# Minibinder designs against a bacterial universal stress protein

The target was a bacterial universal stress protein.

Target sequence: MYRHLLVPTDGSARADAMVGRAMAFASRIGARVTGLHVLPEYHVLTYRLTSLQDTKGNFTAEAARHADTFLAALSQTAAQAGVPCDTVTATDDHPWQAIIACAQQRECDLIVMSSHGKRGLQALLIGSETHKVLTHSTIPVLVFR

Starting binder sequence: MSEEERAIRRLMRALRRARERGDARRTGAVLAALVALILEDDIDVEYETRPGNGVPVYAYERR

Folding the sequences together gives this model.
């Protein structure tokens, strides 16, 4: 039986809907959840625009605040469903890598994701991050479309 | 206990047995039935087993 689900969120309405479905499922099977948000790495690709501010410190602090918001919403959904839940923030330019690494590190036995795909338009409509997780994961993946 | 709760418990036992046997096709079918019952959705299931490690990947689509 699945006991520990990894549930990544990007803070979108689609992710929030998926989180709700994942928590309902986790509640009925008696599983716990780790919620994950992945932040991008700070890049200096726009150094011409950094003339007046400490851009690395500001970017990092702002990104962390956004992650806290998304993960607080996820934690509230978990609490409402009676699901034990921890949250994790990771930093990676490739969210699929962080998702797989977090699932392994936290010993999750199922990854739950959403996809933009409609029925019958599989490969063309699967988001690139979901597709990468499906291709590279050693852990089973449950995808809600 | 309700009929729904009995059905969920039966599906959970079937899911555990299918996983223990390594029966990826049955695991996917039982998991889809369990998800559909819990979420009250009509869904289709896609799955694949990756070459080399046999780890199943299950994708569910709401109809």
């Amino acid at each position: 039986m699945y006991r520990h689900l990894l549930v990544p969120t990007d803070g979108s309405a689609r992710a929030d809907a998926m989180v709700g479905r994942a928590m309902a499922f986790a509640s009925r099977i008696g599983a716990r959840v780790t919620g994950l948000h992945v932040l991008p790495e700070y890049h200096v690709l726009t150094y011409r625009l950094t003339s007046l501010q400490d851009t690395k410190g500001n970017f990092t602090a702002e990104a962390a605040r956004h992650a806290d918001t998304f993960l607080a919403a996820l934690s509230q959904t978990a609490a409402q469903a009676g699901v034990p839940c921890d949250t994790v923030t990771a930093t990676d330019d490739h969210p699929w890598q962080a998702i797989i690494a977090c699932a392994q590190q936290r010993e999750c036995d199922l990854i739950v994701m959403s996809s933009h795909g409609k029925r019958g338009l599989q490969a063309l409509l699967i988001g690139s991050e979901t597709h990468k997780v499906l291709t590279h994961s050693t852990i089973p993946v449950l995808v809600f479309r | 206990m309700s009929e729904e709760e009995r059905a969920i418990r039966r599906l959970m036992r079937a899911l555990r047995r299918a996983r223990e046997r390594g029966d990826a096709r049955r695991t996917g079918a039982v998991l889809a039935a369990l998800v559909a019952l819990i979420l009250e959705d009509d869904i289709d299931v896609e799955y694949e087993t990756r070459p080399g490690n046999g780890v199943p990947v299950y994708a569910y689509e709401r109809r």

All structures and outcomes here were computed predictions, not laboratory measurements.

## 1. V35N

Val35, on the binder's second helix, sat against the target's Phe25, Leu142 and Phe144. Replacing it with asparagine gave a far poorer predicted binder than the starting design, which remained the running best. The variant could not be placed on the target with confidence. A polar amide probably found no hydrogen-bond partners among these hydrophobic side chains to make up for the water it had to shed.

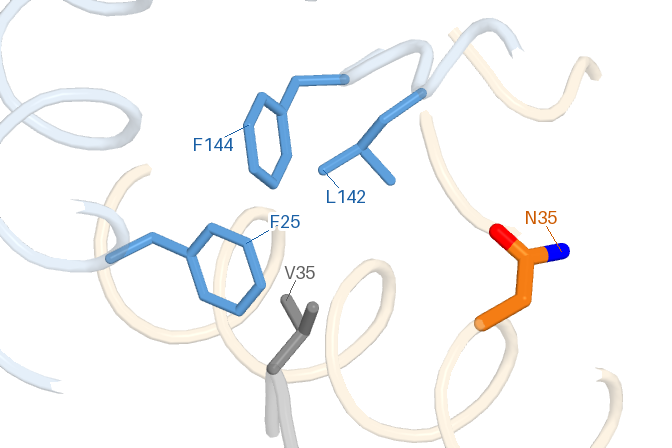
V35N overlaid on the earlier pose, with the old side chain in gray, the new one in orange and target residues Phe25, Leu142 and Phe144 in blue. Dashes in these pictures mark polar contacts in a single prediction; the text follows the consensus of the predictions, so the two can differ.

## 2. L31Y

One turn earlier on the same helix, tyrosine replaced Leu31, which touched the target's Tyr2 and Phe25. Predicted affinity decreased sharply, and leucine was retained. No reliable binding arrangement emerged, suggesting that the space beside these two target rings could not accommodate a larger, stiffer side chain with a polar tip.

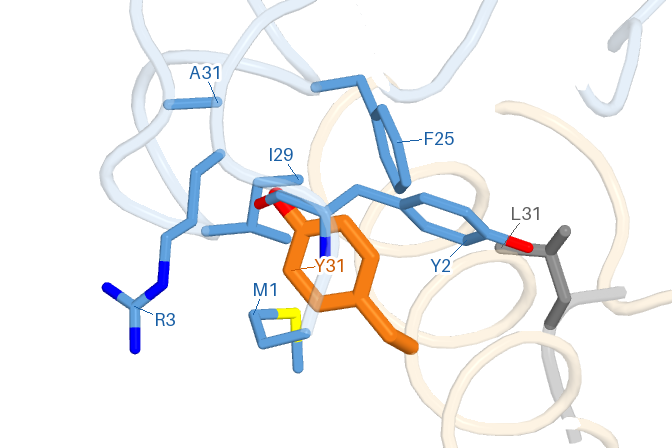
L31Y overlaid on the earlier pose, among target residues including Tyr2, Phe25 and Ile29.

## 3. L15A

Leu15, on the binder's first helix, lay against the target's Met1 and Tyr2 and was shortened to alanine. This design ranked better and became the running best.

Ala15 still reached both target residues. Around it, binder Met12 switched from Met1 to Tyr2, binder Arg19 did the reverse, and binder Leu31 gained contact with the target's Leu110. The smaller side chain may have let the helices settle more comfortably around the target's N-terminus.

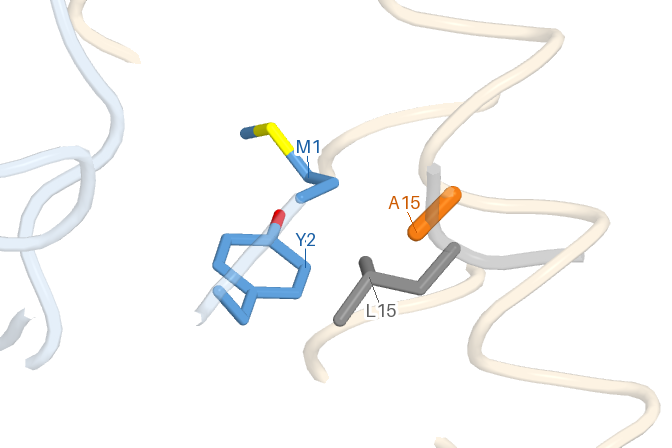
L15A beside target Met1 and Tyr2, with the old binder overlaid on the new pose.

## 4. M12F and T27F

Phenylalanine was introduced on both binder helices. Met12, on the first, had touched the target's Tyr2, Arg3 and Ile29, while Thr27, on the second, had made a backbone hydrogen bond to Tyr2. The pair was computed to be strongly unfavorable and was dropped. The binder no longer had a dependable position on the target. Crowding near Tyr2 was a plausible cause, although neither ring was tested alone.

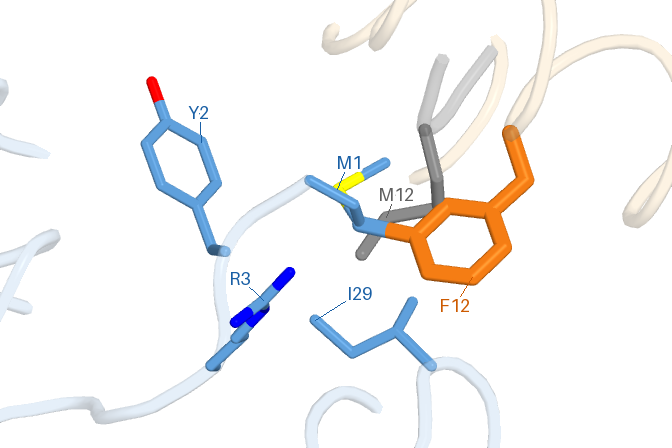
M12F with target residues Met1, Tyr2, Arg3 and Ile29.

## 5. T27E and Y60T

Binder Thr27, with its backbone hydrogen bond to the target's Tyr2, became glutamate. On the binder's second strand, threonine replaced Tyr60, which had rested against the target's Arg119 and Arg145 and hydrogen-bonded to the latter. Predicted affinity increased, and both replacements joined L15A in the running best.

Glu27 hydrogen-bonded to Tyr2 and lay against both that ring and the target's Pro140, while Thr60 kept a hydrogen bond to Arg145. Binder Arg19 gained a hydrogen bond to the target backbone at Asp109. These gains may have outweighed the loss of binder Leu31's contact with Phe25 and binder Asp44's salt bridge to Arg119, but the benefit could not be assigned to either replacement.

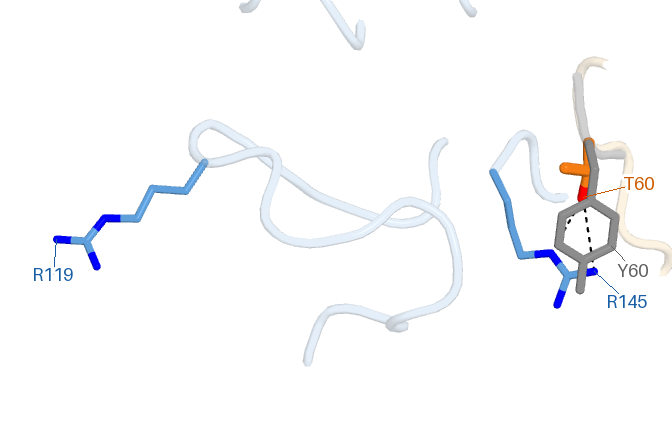
Y60T with target residues Arg119 and Arg145.

## 6. V57E

Glutamate replaced Val57 on the binder's second strand. The valine's backbone had paired with the target strand at Val141 and Val143, and it also touched Leu142. The design ranked worse and was not kept.

The binder shifted, and Glu57 lost the strand pairing and only grazed the target's Leu134. Contacts from both helices were lost too. Valine, which branches close to the backbone, favors strands and probably suited this hydrophobic site better than a flexible, charged residue.

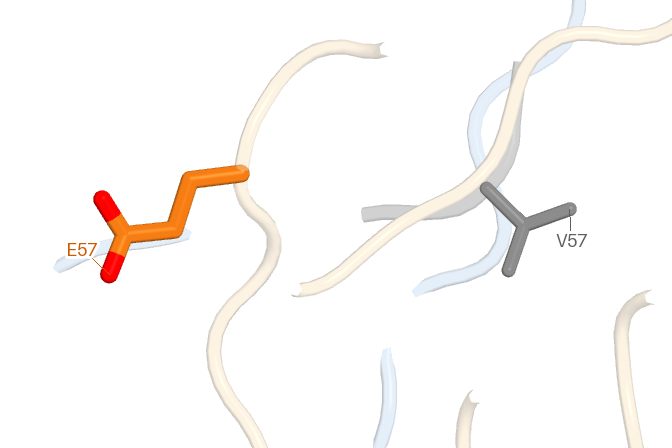
V57E with the old binder overlaid on the new pose and no target residue near enough to be drawn.

## 7. G54R and V57A

Two residues on the binder's second strand changed together. Gly54, whose backbone bonded to that of the target's Ser137, became arginine, and Val57, paired with Val141 and Val143, became alanine. The result was a poorer predicted binder, leaving the running best unchanged.

Neither new residue held a consistent contact with the target. Losing glycine's backbone freedom or valine's strand preference could each have disturbed the pairing.

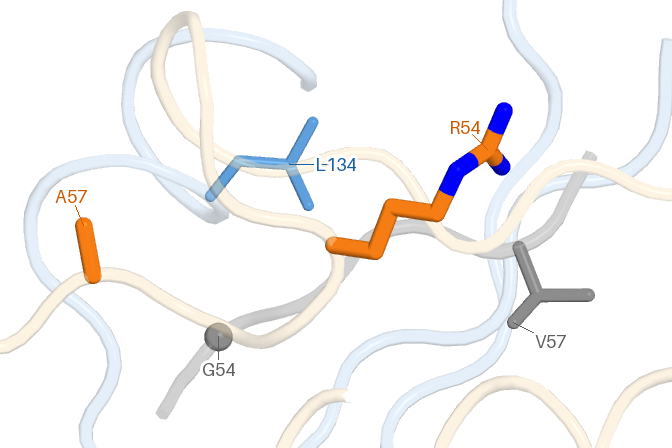
G54R and V57A near target Leu134, with the old binder overlaid on the new pose.

## 8. L31W and E61S

Tryptophan replaced binder Leu31, which by then touched the target's Tyr2, Leu110 and Pro140. Serine replaced Glu61, a second-strand residue that formed a salt bridge with the target's Arg21. Together they were predicted to destabilize the complex severely, and both were discarded.

As with L31Y, no trustworthy placement was found. This was consistent with a site too tight for a ring at position 31, though removing the charge at 61 may have contributed.

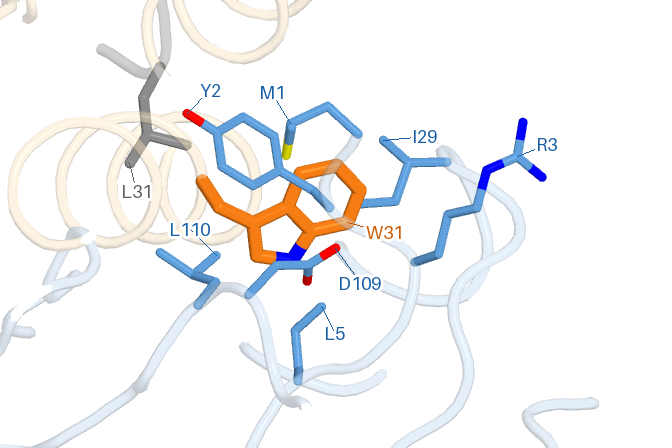
L31W overlaid on the earlier pose, among target residues including Tyr2, Ile29 and Leu110.

## 9. R16Q

Arg16, on the binder's first helix, leaned against the target's Met1 and was exchanged for glutamine. Predicted affinity was essentially unchanged, so the running best kept arginine. Gln16 touched Met1 as well, suggesting that this contact relied on the side chain's carbon stem more than on its charge.

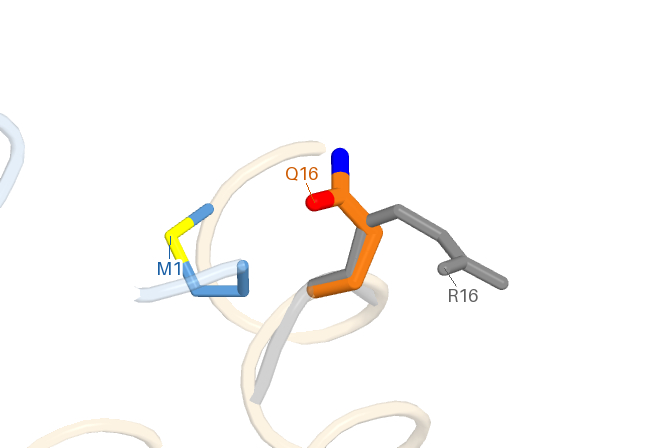
R16Q beside target Met1.

## 10. D42G

Glycine replaced Asp42, which lay in the loop after the binder's second helix and had no lasting contact with the target. The design ranked about the same and was not carried forward. Gly42 also stayed clear of the target, so the acidic side chain appeared to matter little to the modelled interface.

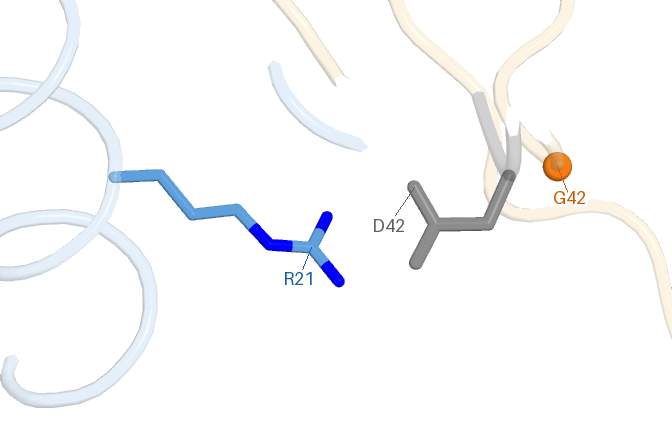
D42G with target Arg21.

## 11. R19W and A59W

Two binder positions became tryptophan. Arg19, on the first helix, had touched the target's Met1 and hydrogen-bonded to the backbone of Asp109. Ala59, on the second strand, had paired with the target backbone at Val143 and Arg145 and sat against Phe144. Predicted affinity decreased, and neither replacement was kept.

Trp19 retained only the Met1 contact, while Trp59 touched Val143 without the backbone pairing. Binder Ala15 also lost Met1 and Tyr2. The missing hydrogen bonds were a likely cost, but the share due to each ring was unclear.

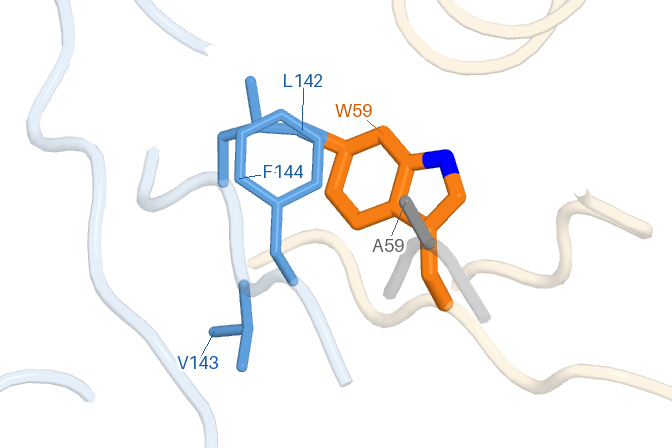
A59W with target residues Leu142, Val143 and Phe144.

## 12. R16V and V57M

Valine replaced binder Arg16 beside the target's Met1, and methionine replaced binder Val57, which paired with Val141 and Val143 and touched Leu142. This design ranked far worse than the running best and was set aside.

Val16 still reached Met1, but the binder moved, leaving Met57 unpaired and just brushing the target's Leu134. The resemblance to design 6 suggested that a hydrophobic side chain alone was not enough at position 57. Valine's poor fit to helices may have added a cost at position 16.

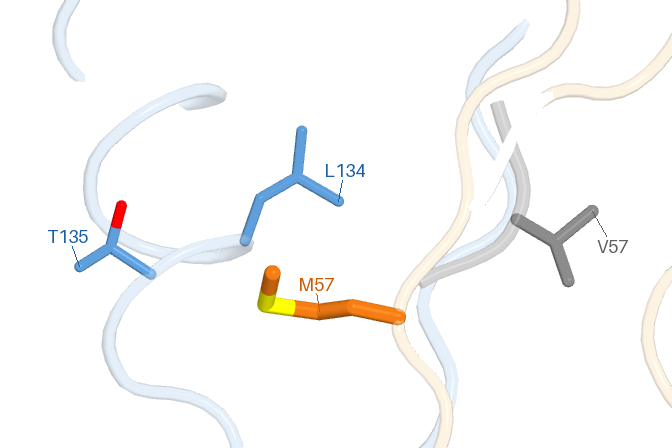
V57M near target Leu134 and Thr135, with the old binder overlaid on the new pose.

## 13. E27L

Binder Glu27, which hydrogen-bonded to the target's Tyr2 and lay against Tyr2 and Pro140, became leucine. The replacement was computed to be roughly neutral, and glutamate stayed.

Leu27 touched the target's Met1 and Tyr2 and made a backbone hydrogen bond to Tyr2. Binder Ile8, Met12 and Leu31 gained contacts with Ile29, Arg3 and Phe25, respectively, while binder Arg19 lost its bond to Asp109. Added packing may have balanced the lost polar interactions, and a negative charge at position 27 seemed dispensable.

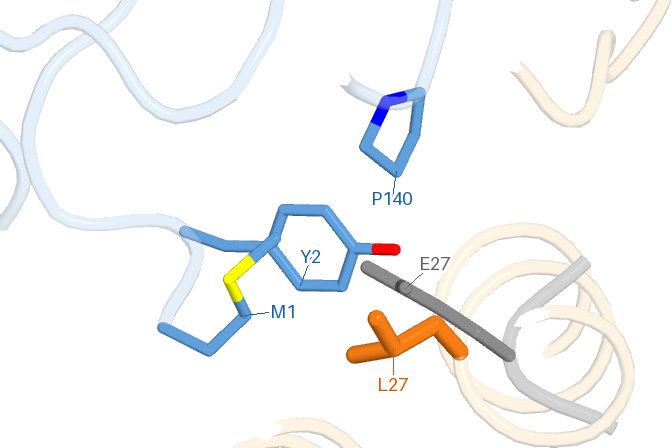
E27L with target residues Met1, Tyr2 and Pro140.

## 14. E61W

Tryptophan replaced binder Glu61, the salt-bridge partner of the target's Arg21. The design was a poorer predicted binder and was not adopted.

Trp61 rested against the target's Arg145 instead. Binder Asp41 took over the bridge to Arg21, but binder Ala15, Arg19 and Glu27 each lost an interaction. An acid at position 61 probably complemented this arginine-bearing surface better than a large neutral ring did.

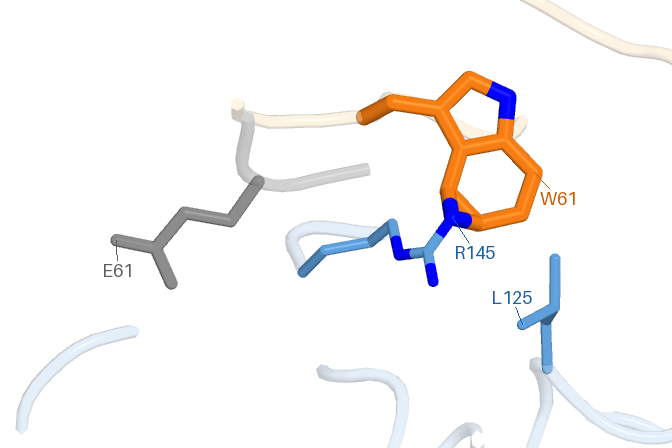
E61W near target Leu125 and Arg145, with the old binder overlaid on the new pose.

## 15. G54D and E61K

Binder Gly54, backbone-bonded to the target's Ser137, became aspartate, and binder Glu61, bridged to Arg21, became lysine. The combination was predicted to destabilize the complex, so the running best stood.

Asp54 made no persistent target contact, much like Arg54 in design 7. Lys61 lay along the target's Arg145, with its bridge to Arg21 gone. Either adding a side chain at 54 or reversing the charge at 61 could have accounted for the decline.

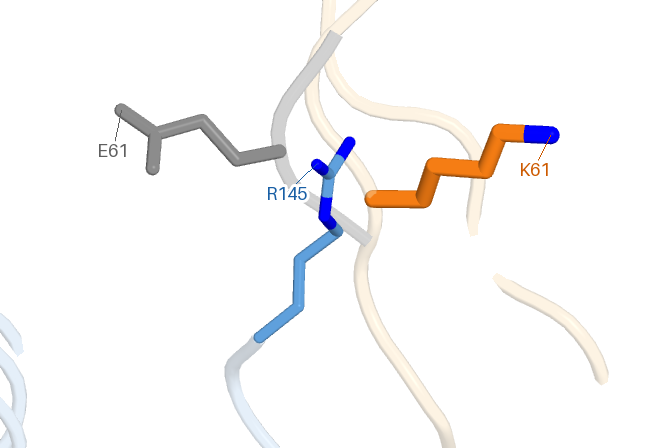
E61K beside target Arg145, with the old binder overlaid on the new pose.

## 16. Y58K

Tyr58, on the binder's second strand, lay across the target's Val143 and Arg145. With lysine in its place, predicted affinity decreased steeply, and tyrosine was retained.

Lys58 put a positive charge near Arg145, and the binder changed position. Its Ile43 and Asp44 now met the target's Phe144 and Arg145, while both helices lost contacts. Charge repulsion probably compounded the loss of the ring's broad packing surface.

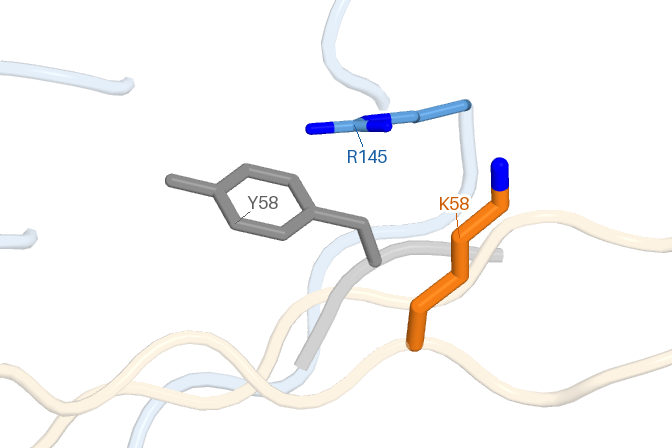
Y58K beside target Arg145, with the old binder overlaid on the new pose.

## 17. Y58E

The same binder tyrosine, against the target's Val143 and Arg145, was next replaced with glutamate. This ranked worse than the running best, though less severely than lysine had, and was also dropped.

The binder shifted again, and Glu58 found no stable partner despite carrying the opposite charge to Arg145. The two designs suggested that the ring's packing mattered here and that a complementary charge could not substitute for it.

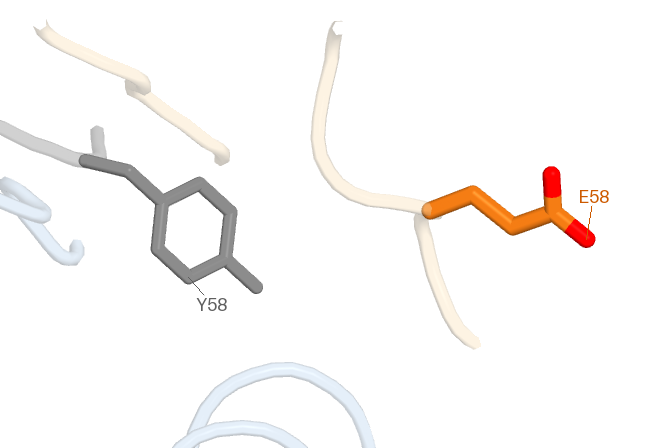
Y58E with the old binder overlaid on the new pose and no target residue within drawing range.

## 18. P56V

Valine replaced Pro56, which sat on the binder's second strand against the target's Leu134. The result was a better predicted binder and became the running best.

Val56 kept the Leu134 contact. Binder Val55 and Arg19 gained contact with the target's Pro140, while binder Glu27 lost it and binder Leu31 lost Leu110. Proline restricts the backbone and lacks an amide hydrogen, so valine probably allowed a more regular strand while preserving the hydrophobic contact.

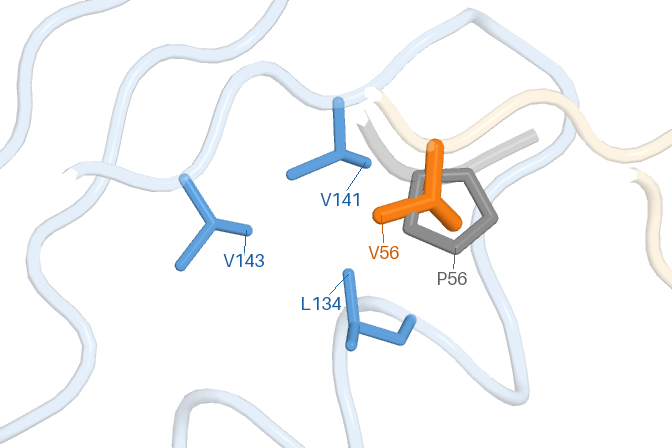
P56V with target residues Leu134, Val141 and Val143.

## 19. V57E

Glutamate again replaced binder Val57, this time with Val56 next door. Val57 had still paired with the target's Val141 and Val143 and touched Leu142. The replacement was computed to be unfavorable and was not kept.

Unlike in design 6, Glu57 preserved all of those interactions. Elsewhere, binder Leu34 traded Tyr2 for Ile29, and binder Tyr58 reached Leu134. The contacts did not clearly explain the decline, although placing a charge against Leu142 and losing valine's strand preference were plausible costs.

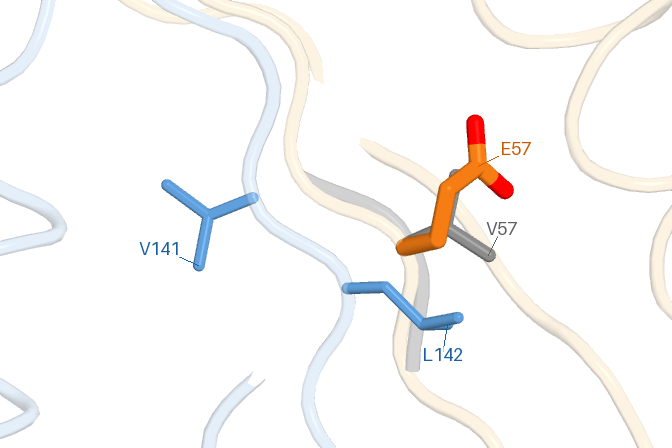
V57E with target residues Val141 and Leu142.

## The best design and what the predictions favored

Design 18, carrying L15A, T27E, P56V and Y60T, was the best overall and ranked far better than the start.

Final binder sequence: MSEEERAIRRLMRAARRARERGDARREGAVLAALVALILEDDIDVEYETRPGNGVVVYATERR

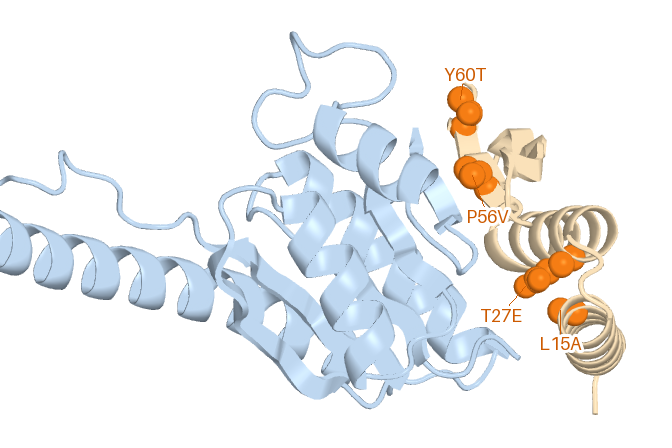
The whole final complex, with the target in pale blue, the binder in pale orange and the side chains that differ from the start as orange spheres.

The predictions favored a binder strand that paired with the target from Val141 to Arg145, through the backbones of binder Val55, Val57 and Ala59. Valine was preferred to proline at 56 and to glutamate at 57, and tyrosine at 58 was preferred to either charge. Designs with alanine or methionine at 57, tryptophan at 59 or a charged residue in place of Gly54 also ranked worse, although each carried a second replacement.

On the helices, the predictions favored moderately sized hydrophobic side chains. Binder Met12, Leu31, Leu34, Val35, Ile38 and Leu39 covered the target's Tyr2, Phe25, Ile29, Leu142 and Phe144, and a small residue at 15 suited the target's N-terminus. The clearest things to avoid were a polar amide at 35 and a large ring at 31, along with the phenylalanine pair at 12 and 27.

Around this core, the favored design set binder Glu4, Glu46 and Glu61 against the target's Arg28, Arg145 and Arg21, respectively. Only Glu61 was varied among these, and every design that replaced it ranked worse. Binder Arg19, Glu27 and Thr60 added hydrogen bonds. There was more latitude at binder positions 16, 27 and 42, where glutamine, leucine and glycine, respectively, left predicted affinity about the same.